Biochemist: The target is a DUF600 family protein from Tsukamurella: MDPEKVSSLQEQAARSLFEAVNSLDEWQSAEFRFEIVGGYASEATLVDGDPNIVSAPIDIGGWLYELRTEMATPSGPWFTCTLSLTPSGEFGYNFDYDTEPKWDGGPRPSDDEYERDLQEFPRSQEDVPEWFPSNLSERS

The starting binder is a nanobody, numbered sequentially along its chain: QVQLVESGGGLVRTGGSLRLSCAASGSGVSIYEVKWYRQAPGLQREWIATIEGNGTIDYASSVEGRFTGSRENEETVYLYLNNLEPEDTAVYYCEVRFEGMPLKYWGQGTQVTVSS

Folding the sequences together gives this model.
């Protein structure tokens, strides 16, 4: 992991999200939630908890995809990233390595995406989340 | 953030036709590849067609000859469903990959219901 690249990616995503919400008249918090397995992603932008206020720029997902690669350990990558902002421009990140993504109520990724994730981020079986589909090699 | 919207579903009689659309909204987005899937309640999601960036279109055997994919422009693709049968009843989804983006995105789906 390259700390300067990690910091640069985080700052780029935060700046872009801030630019998207800064034109709003009144807001107290903004959040970009990014869920991913393999190459399959789900994104939501919430302003004061409301997902229907603004759509963040497309580039944020690409930067968070790169960030996931930079942050991955021998035990695997995170699966959910939450970027939070305040009107003053303060930002923070939360990364979830353990919880199964909810996919915003939509369908989960196909088994091929879980297999891709294991191929891109090899890890021992005990480090594979229990919510990954069973017997992936038997299905491909 | 990209929004994908499937539309064009509805209720239709056996032998009828529908045109589904998969439209991306978002400044500067260009669709590279679309995969169409469908899922009936209680069944596994079924791949039905792929429209590739090079213009190649592939179909599952269950729909070949009846369904036709096409690309309208950089933001919209269609799936024409012809000679519909009750077994085609499902929610239809598009999965999209954009030019220059490493990620796949998923729409919310559009319901197709075929009555006998």
């Amino acid at each position: 992991m390259d700390p300067e690249k990690v910091s640069s990616l985080q700052e780029q995503a935060a700046r872009s999200l801030f630019e998207a919400v800064n034109s709003l008249d009144e807001w107290q918090s903004a959040e970009f939630r990014f869920e991913i397995v393999g190459g399959y992603a789900s994104e939501a932008t919430l302003v004061d908890g409301d997902p229907n206020i603004v759509s963040a720029p497309i580039d944020i997902g690409g930067w968070l995809y790169e960030l996931r690669t930079e942050m991955a350990t021998p035990s695997g990558p995170w699966f959910t990233c939450t970027l939070s902002l305040t009107p003053s421009g303060e930002f923070g990140y939360n990364f979830d390595y353990d919880t199964e993504p909810k996919w915003d109520g939509g369908p989960r990724p196909s088994d091929d995406e879980y297999e891709r994730d294991l191929q891109e981020f090899p890890r021992s079986q005990e480090d594979v989340p229990e919510w990954f589909p069973s017997n992936l090699s038997e299905r491909s | 953030q990209v929004q994908l919207v499937e539309s064009g579903g509805g209720l239709v009689r056996t032998g009828g036709s529908l045109r589904l659309s998969c439209a991306a909204s978002g400044s500067g987005v260009s669709i590279y590849e679309v995969k169409w899937y469908r899922q009936a309640p209680g069944l596994q999601r079924e791949w039905i067609a792929t429209i590739e960036g090079n213009g190649t279109i592939d179909y599952a055997s269950s729909v070949e000859g009846r369904f036709t994919g096409s690309r309208e422009n950089e933001e919209t693709v269609y799936l024409y469903l012809n000679n519909l049968e009750p077994e085609d009843t499902a929610v239809y989804y598009c999965e999209v990959r954009f030019e220059g983006m490493p990620l796949k995105y998923w729409g919310q789906g559009t319901q197709v219901t075929v009555s006998s």

Where does it sit?

Structural biologist: Its CDR3 runs along target residues G39 to E43, mostly strand, and reaches the helical I58 and Y65. Its framework meets the target loop around P107. All structures and binding outcomes here are computed, and none has been measured.

Biochemist: Is predicted binding better after K104V, or not?

Structural biologist: Better, the predictions say. The binder's CDR3 lysine forms a salt bridge with target E113 but lies near the like-charged R116. Valine loses both interactions, keeps the backbone hydrogen bonds to target G39 and A41, and packs against Y40. That packing and the relieved repulsion may outweigh the salt bridge. This becomes the parent sequence, the best so far, on which further changes build.

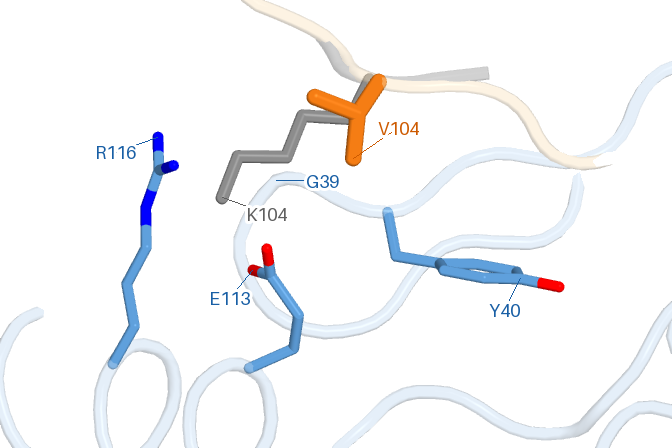
K104V beside target G39, Y40, E113 and R116, with the old side chain gray, the new one orange and target residues blue. The close-ups each come from a single predicted structure, whose polar contacts are dashed; the description keeps to bonds found in a majority of the models.

Biochemist: Does G26D+F98W+M101L+P102I reduce modelled binding?

Structural biologist: Yes, predicted binding drops sharply. In the parent, binder G26 grazes target S55, F98 and M101 rest on I58, and P102 on Y65. The mutant has no reliable placement, and no single change can be blamed.

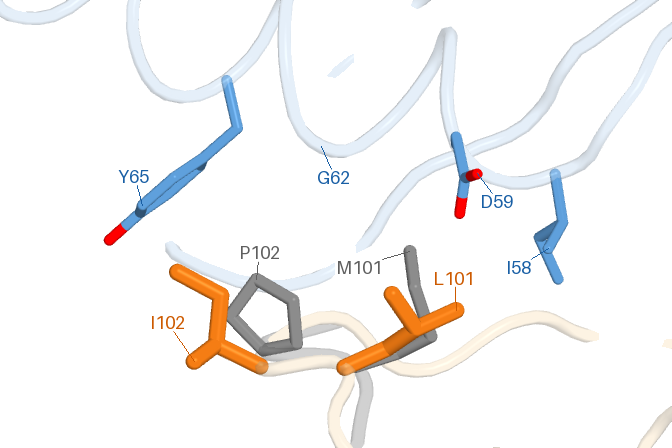
P102I and M101L with target I58, D59, G62 and Y65.

Biochemist: After S27K+F98S, how well is it expected to bind?

Structural biologist: Probably far less well, with no trustworthy complex predicted. Binder S27, in CDR1, only brushes target P57 and I58, while F98 covers I58. Trading that ring for a small polar serine could cost hydrophobic contact, though the lysine may also matter.

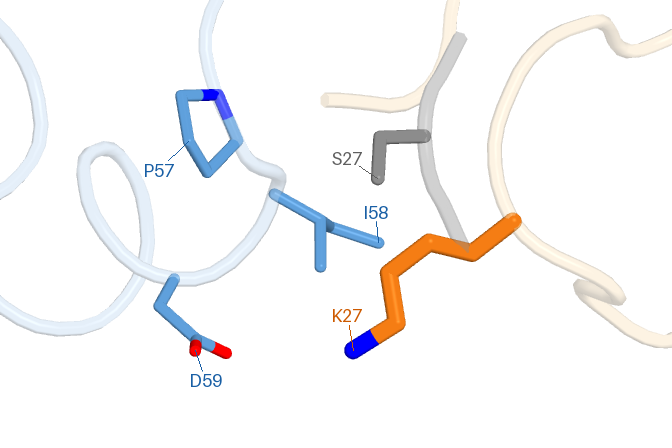
S27K near target P57, I58 and D59.

Biochemist: Which way does computed binding move with L103F+V104I?

Structural biologist: Steeply downward, as modelled. Binder L103 nestles among target F34, G39, A41 and Y65. Phenylalanine keeps those neighbors and adds G61, isoleucine keeps valine's contacts, and others appear elsewhere. The contacts don't explain the loss.

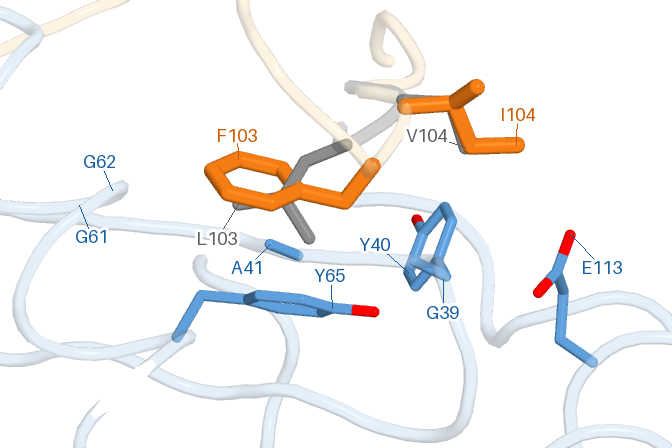
L103F+V104I with target G39, Y40, A41, G61, G62, Y65 and E113.

Biochemist: Is S27F+V29P+L103F+V104P predicted to bind more weakly than the parent sequence, or more strongly?

Structural biologist: Much weaker is the prediction, and its position is uncertain. Binder S27 and V29 only skim target I58, but V104 pairs with the target backbone. Proline lacks the amide hydrogen for such pairing, making it one suspect among several.

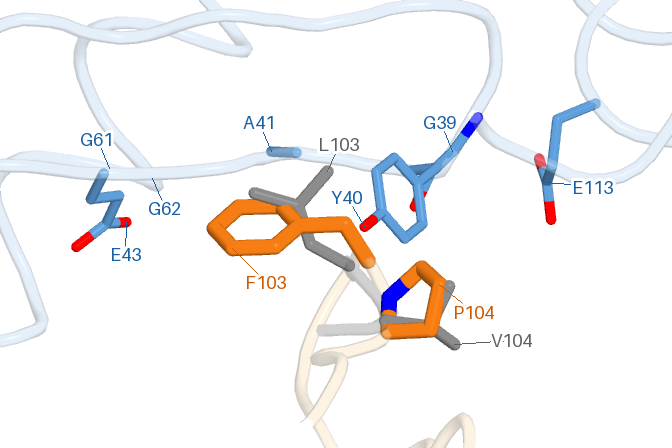
L103F and V104P with target G39, Y40, A41, E43, G61, G62 and E113.

Biochemist: A colleague predicts that N54D+R97D+M101F+V104H binds more poorly than the parent. Is that true?

Structural biologist: The computed result agrees. Binder positions 54 and 97 make no lasting target contact before or after. F101 adds target G62 to its I58 contact, and H104 gains hydrogen bonds to E113 and the Y40 backbone, but binder F98 leaves I58. That loss, or the added negative charge near an acidic target, might outweigh the gains.

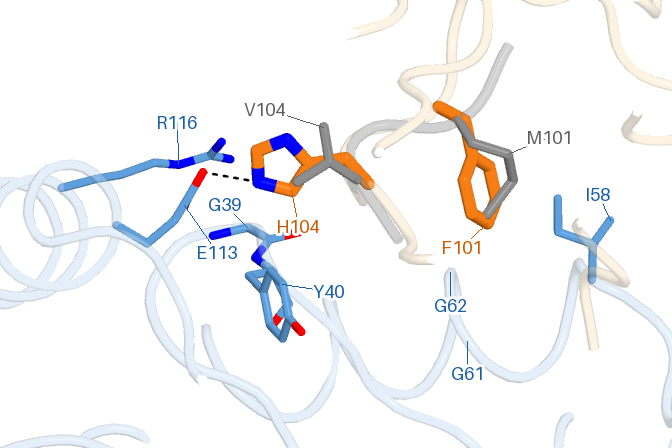
V104H and M101F with target G39, Y40, I58, G61, G62, E113 and R116.

Biochemist: Is modelled binding better after P102S+Y105R?

Structural biologist: No, it is predicted to be far worse, without a dependable binding mode. In the parent's CDR3, P102 leans on target Y65, while Y105 lies over A41 and E43 and hydrogen-bonds to E43. A rigid proline and an aromatic ring go together, so either could be responsible.

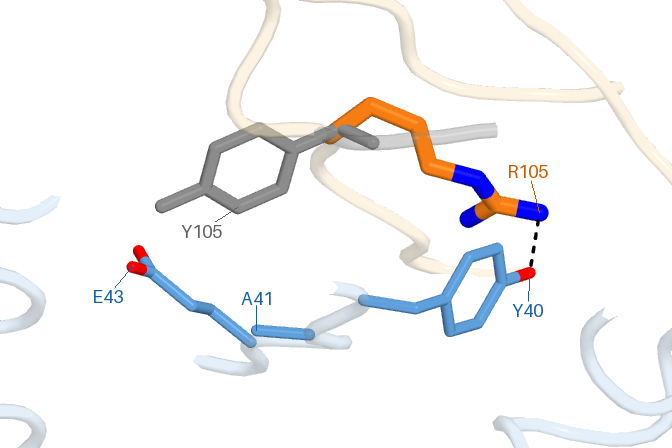
Y105R with target Y40, A41 and E43.

Biochemist: Does Y105H alone reduce predicted binding?

Structural biologist: Yes, greatly, in the model, which cannot place it reliably. Histidine is aromatic and can hydrogen-bond, but it is shorter than tyrosine and may be unable to cover target A41 while reaching E43.

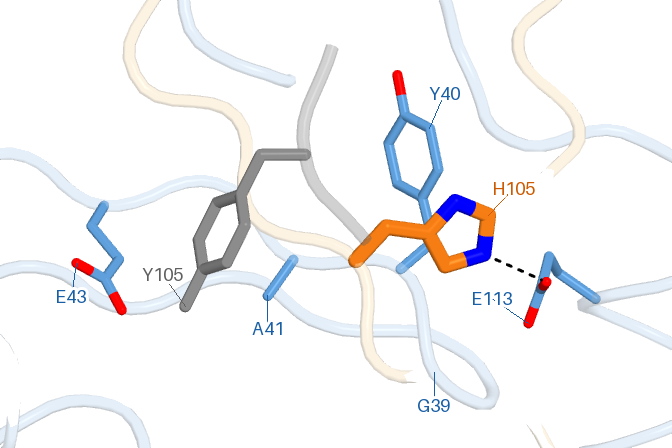
Y105H with target G39, Y40, A41, E43 and E113.

Biochemist: How well is it predicted to bind after Y105W?

Structural biologist: Probably far less well than the parent; again no convincing complex emerges. Tryptophan offers ample ring surface, but it is broader and lacks the hydroxyl. I infer that shape and donor position matter beside target E43.

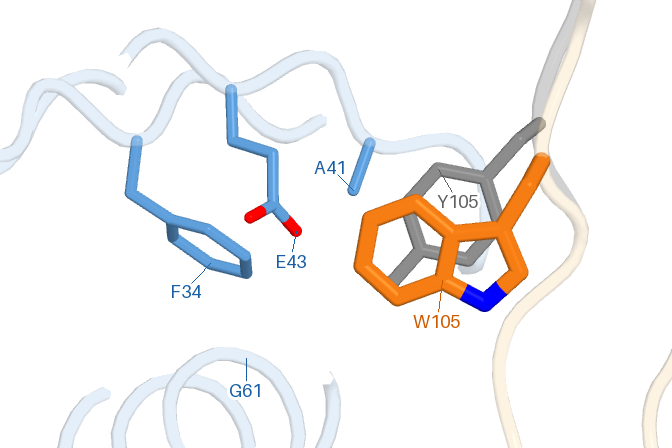
Y105W with target F34, A41, E43 and G61.

Biochemist: What direction does computed binding take with T56G+F98Y?

Structural biologist: Upward: predicted binding improves. Binder position 56, in CDR2, has no stable target contact either way, and Y98 rests on target I58 as phenylalanine does. Binder S27 now packs against target P57 and forms a backbone hydrogen bond with I58. CDR1 may be seated better, though neither change can take sole credit. Both join the parent sequence.

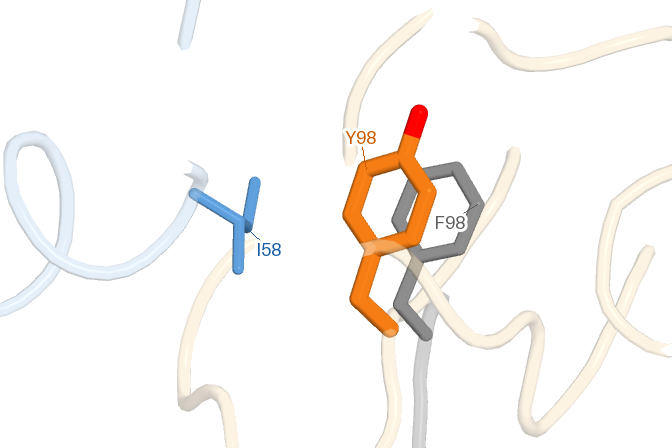
F98Y beside target I58.

Biochemist: Would predicted binding be weaker or stronger with Y105K?

Structural biologist: Much weaker, as modelled, with no credible placement. In this parent, binder Y105 touches target I58 as well as A41 and E43. Lysine could in principle pair with E43, but charge apparently cannot replace a flat ring with a well-placed hydroxyl.

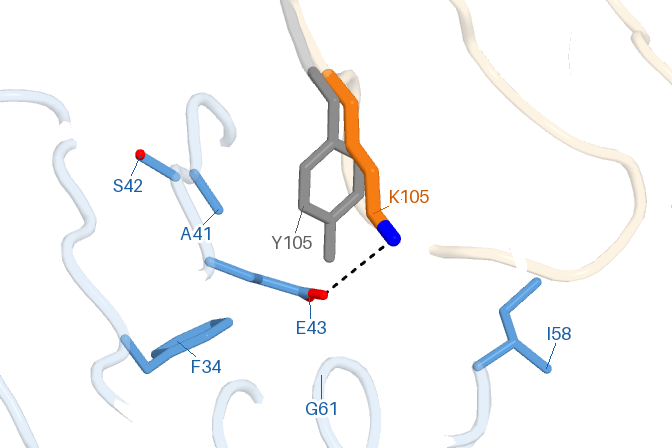
Y105K with target F34, A41, S42, E43, I58 and G61.

Biochemist: My colleague expects S27N+Y98F+L103G+V104P to bind more poorly than the parent. Does it?

Structural biologist: Yes, far more poorly by prediction, and its orientation is unresolved. Binder S27 and Y98 both meet target I58 in the parent. Glycine removes the side chain lying between target F34 and Y65, and proline could disrupt the adjacent backbone pairing, but the effects can't be separated.

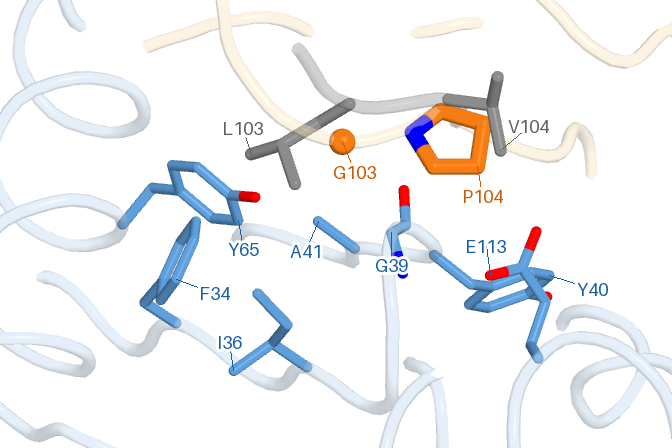
L103G and V104P, laid onto the parent's pose, with target F34, I36, G39, Y40, A41, Y65 and E113.

Biochemist: Is predicted binding better after G28I+L103N, or not?

Structural biologist: It is modelled as far worse, with no firm placement. Binder G28 hardly reaches target I58. Asparagine is near leucine's size but polar, plausibly a poor match for target F34 and Y65. Isoleucine could also strain CDR1.

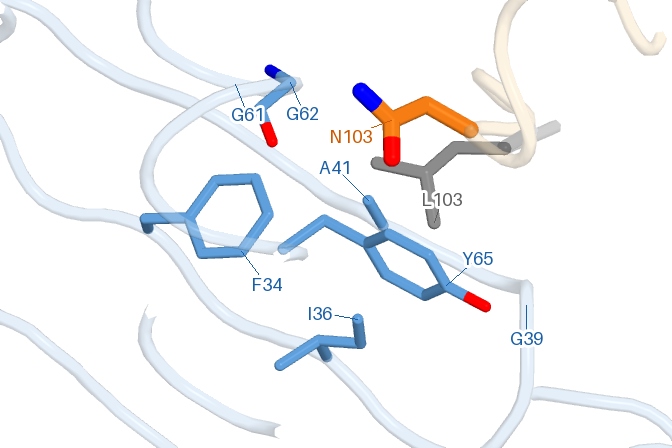
L103N, laid onto the parent's pose, with target F34, I36, G39, A41, G61, G62 and Y65.

Biochemist: Does L103F+V104I reduce computed binding in the current parent sequence?

Structural biologist: Yes, the predicted loss is again large, and this time the complex is uncertain too. Both side chains grow where the binder lies against target G39, Y40 and A41. Crowding is possible, but neither change appears alone.

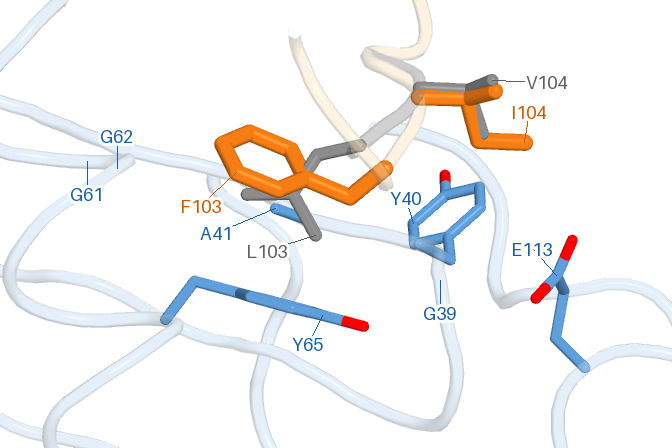
L103F+V104I with target G39, Y40, A41, G61, G62, Y65 and E113.

Biochemist: After V29R+Y32G+V34A+M101L, how well is it expected to bind?

Structural biologist: Better than before, by prediction. In CDR1, V29 only grazes target I58, whereas arginine packs against it and forms a salt bridge with D59. Binder positions 32 and 34 have no persistent target contact before or after, and L101 keeps methionine's hold on I58. Binder S27 shifts its packing from target P57 to I58, and framework R45 settles on P107. The salt bridge is an appealing explanation, but it isn't isolated. All these changes enter the parent sequence.

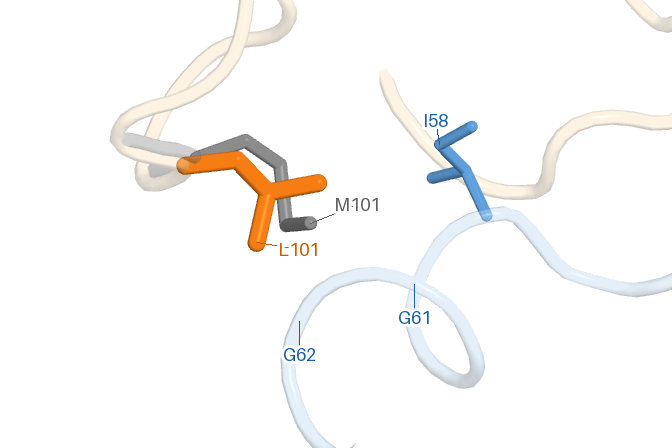
M101L with target I58, G61 and G62.

Biochemist: Which way does G28H move predicted binding?

Structural biologist: Neither way, as computed. Binder G28 has no consistent target contact in this parent, and histidine reaches target P57. That extra contact seems to add little, so the parent stays.

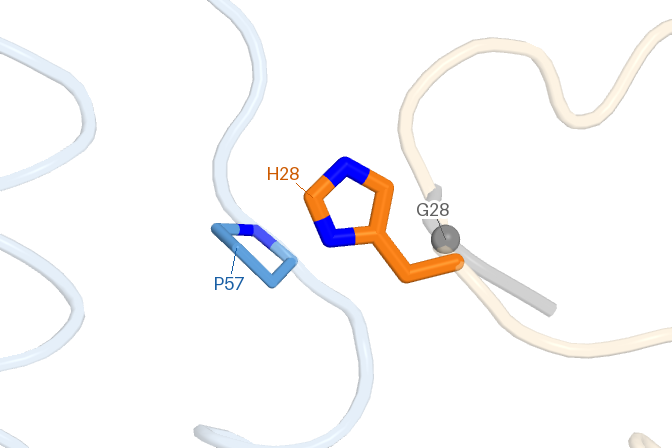
G28H beside target P57.

Biochemist: Is G28H+S30P expected to bind more weakly than the parent sequence, or more strongly?

Structural biologist: Probably neither; the predictions are roughly equal. H28 again meets target P57, and binder position 30 makes no regular contact as serine or proline. Binder Y105 loses its hydrogen bond to target E43 without evident cost, so that bond alone may not explain the preference for tyrosine. The parent stays.

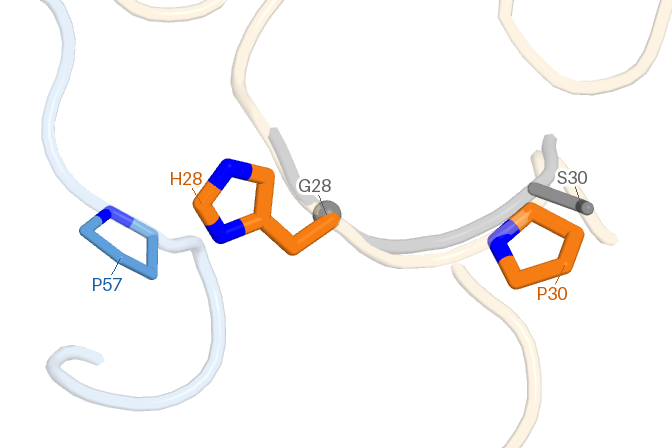
G28H+S30P with target P57.

Biochemist: Which design is best overall?

Structural biologist: The one carrying V29R+Y32G+V34A+T56G+F98Y+M101L+K104V, predicted to bind far better than the start, with a confidently modelled interface: QVQLVESGGGLVRTGGSLRLSCAASGSGRSIGEAKWYRQAPGLQREWIATIEGNGGIDYASSVEGRFTGSRENEETVYLYLNNLEPEDTAVYYCEVRYEGLPLVYWGQGTQVTVSS

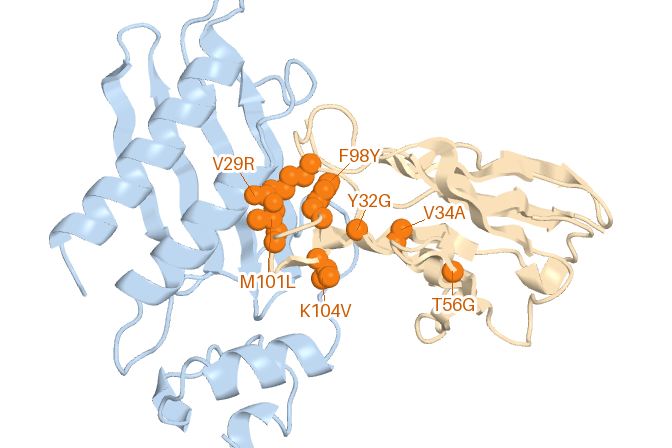
The whole final complex, with the target pale blue, the binder pale orange and side chains that differ from the start as orange spheres.

Biochemist: So what does this target want from a binder?

Structural biologist: The predictions favor a CDR3 that pairs its backbone with target G39 and A41. At binder position 104 they prefer valine, against target Y40, over lysine. They favor tyrosine at 105, across target A41 and E43, and retain leucine at 103 among F34, A41 and Y65, with P102 beside it.

Around target I58, they favor the nonpolar surfaces of binder Y98 and L101, a backbone bond from S27, and R29 reaching D59, although the changes there arrive in groups. Binder framework residues R45, Y93 and W106 cover target P107.

Above all, they argue against replacing Y105: histidine, tryptophan and lysine each cause a large predicted loss alone. Enlarging, shrinking or adding polarity at 103, and proline at 104, also look risky, though only seen alongside other changes. Extra contacts by themselves do not ensure better predicted binding.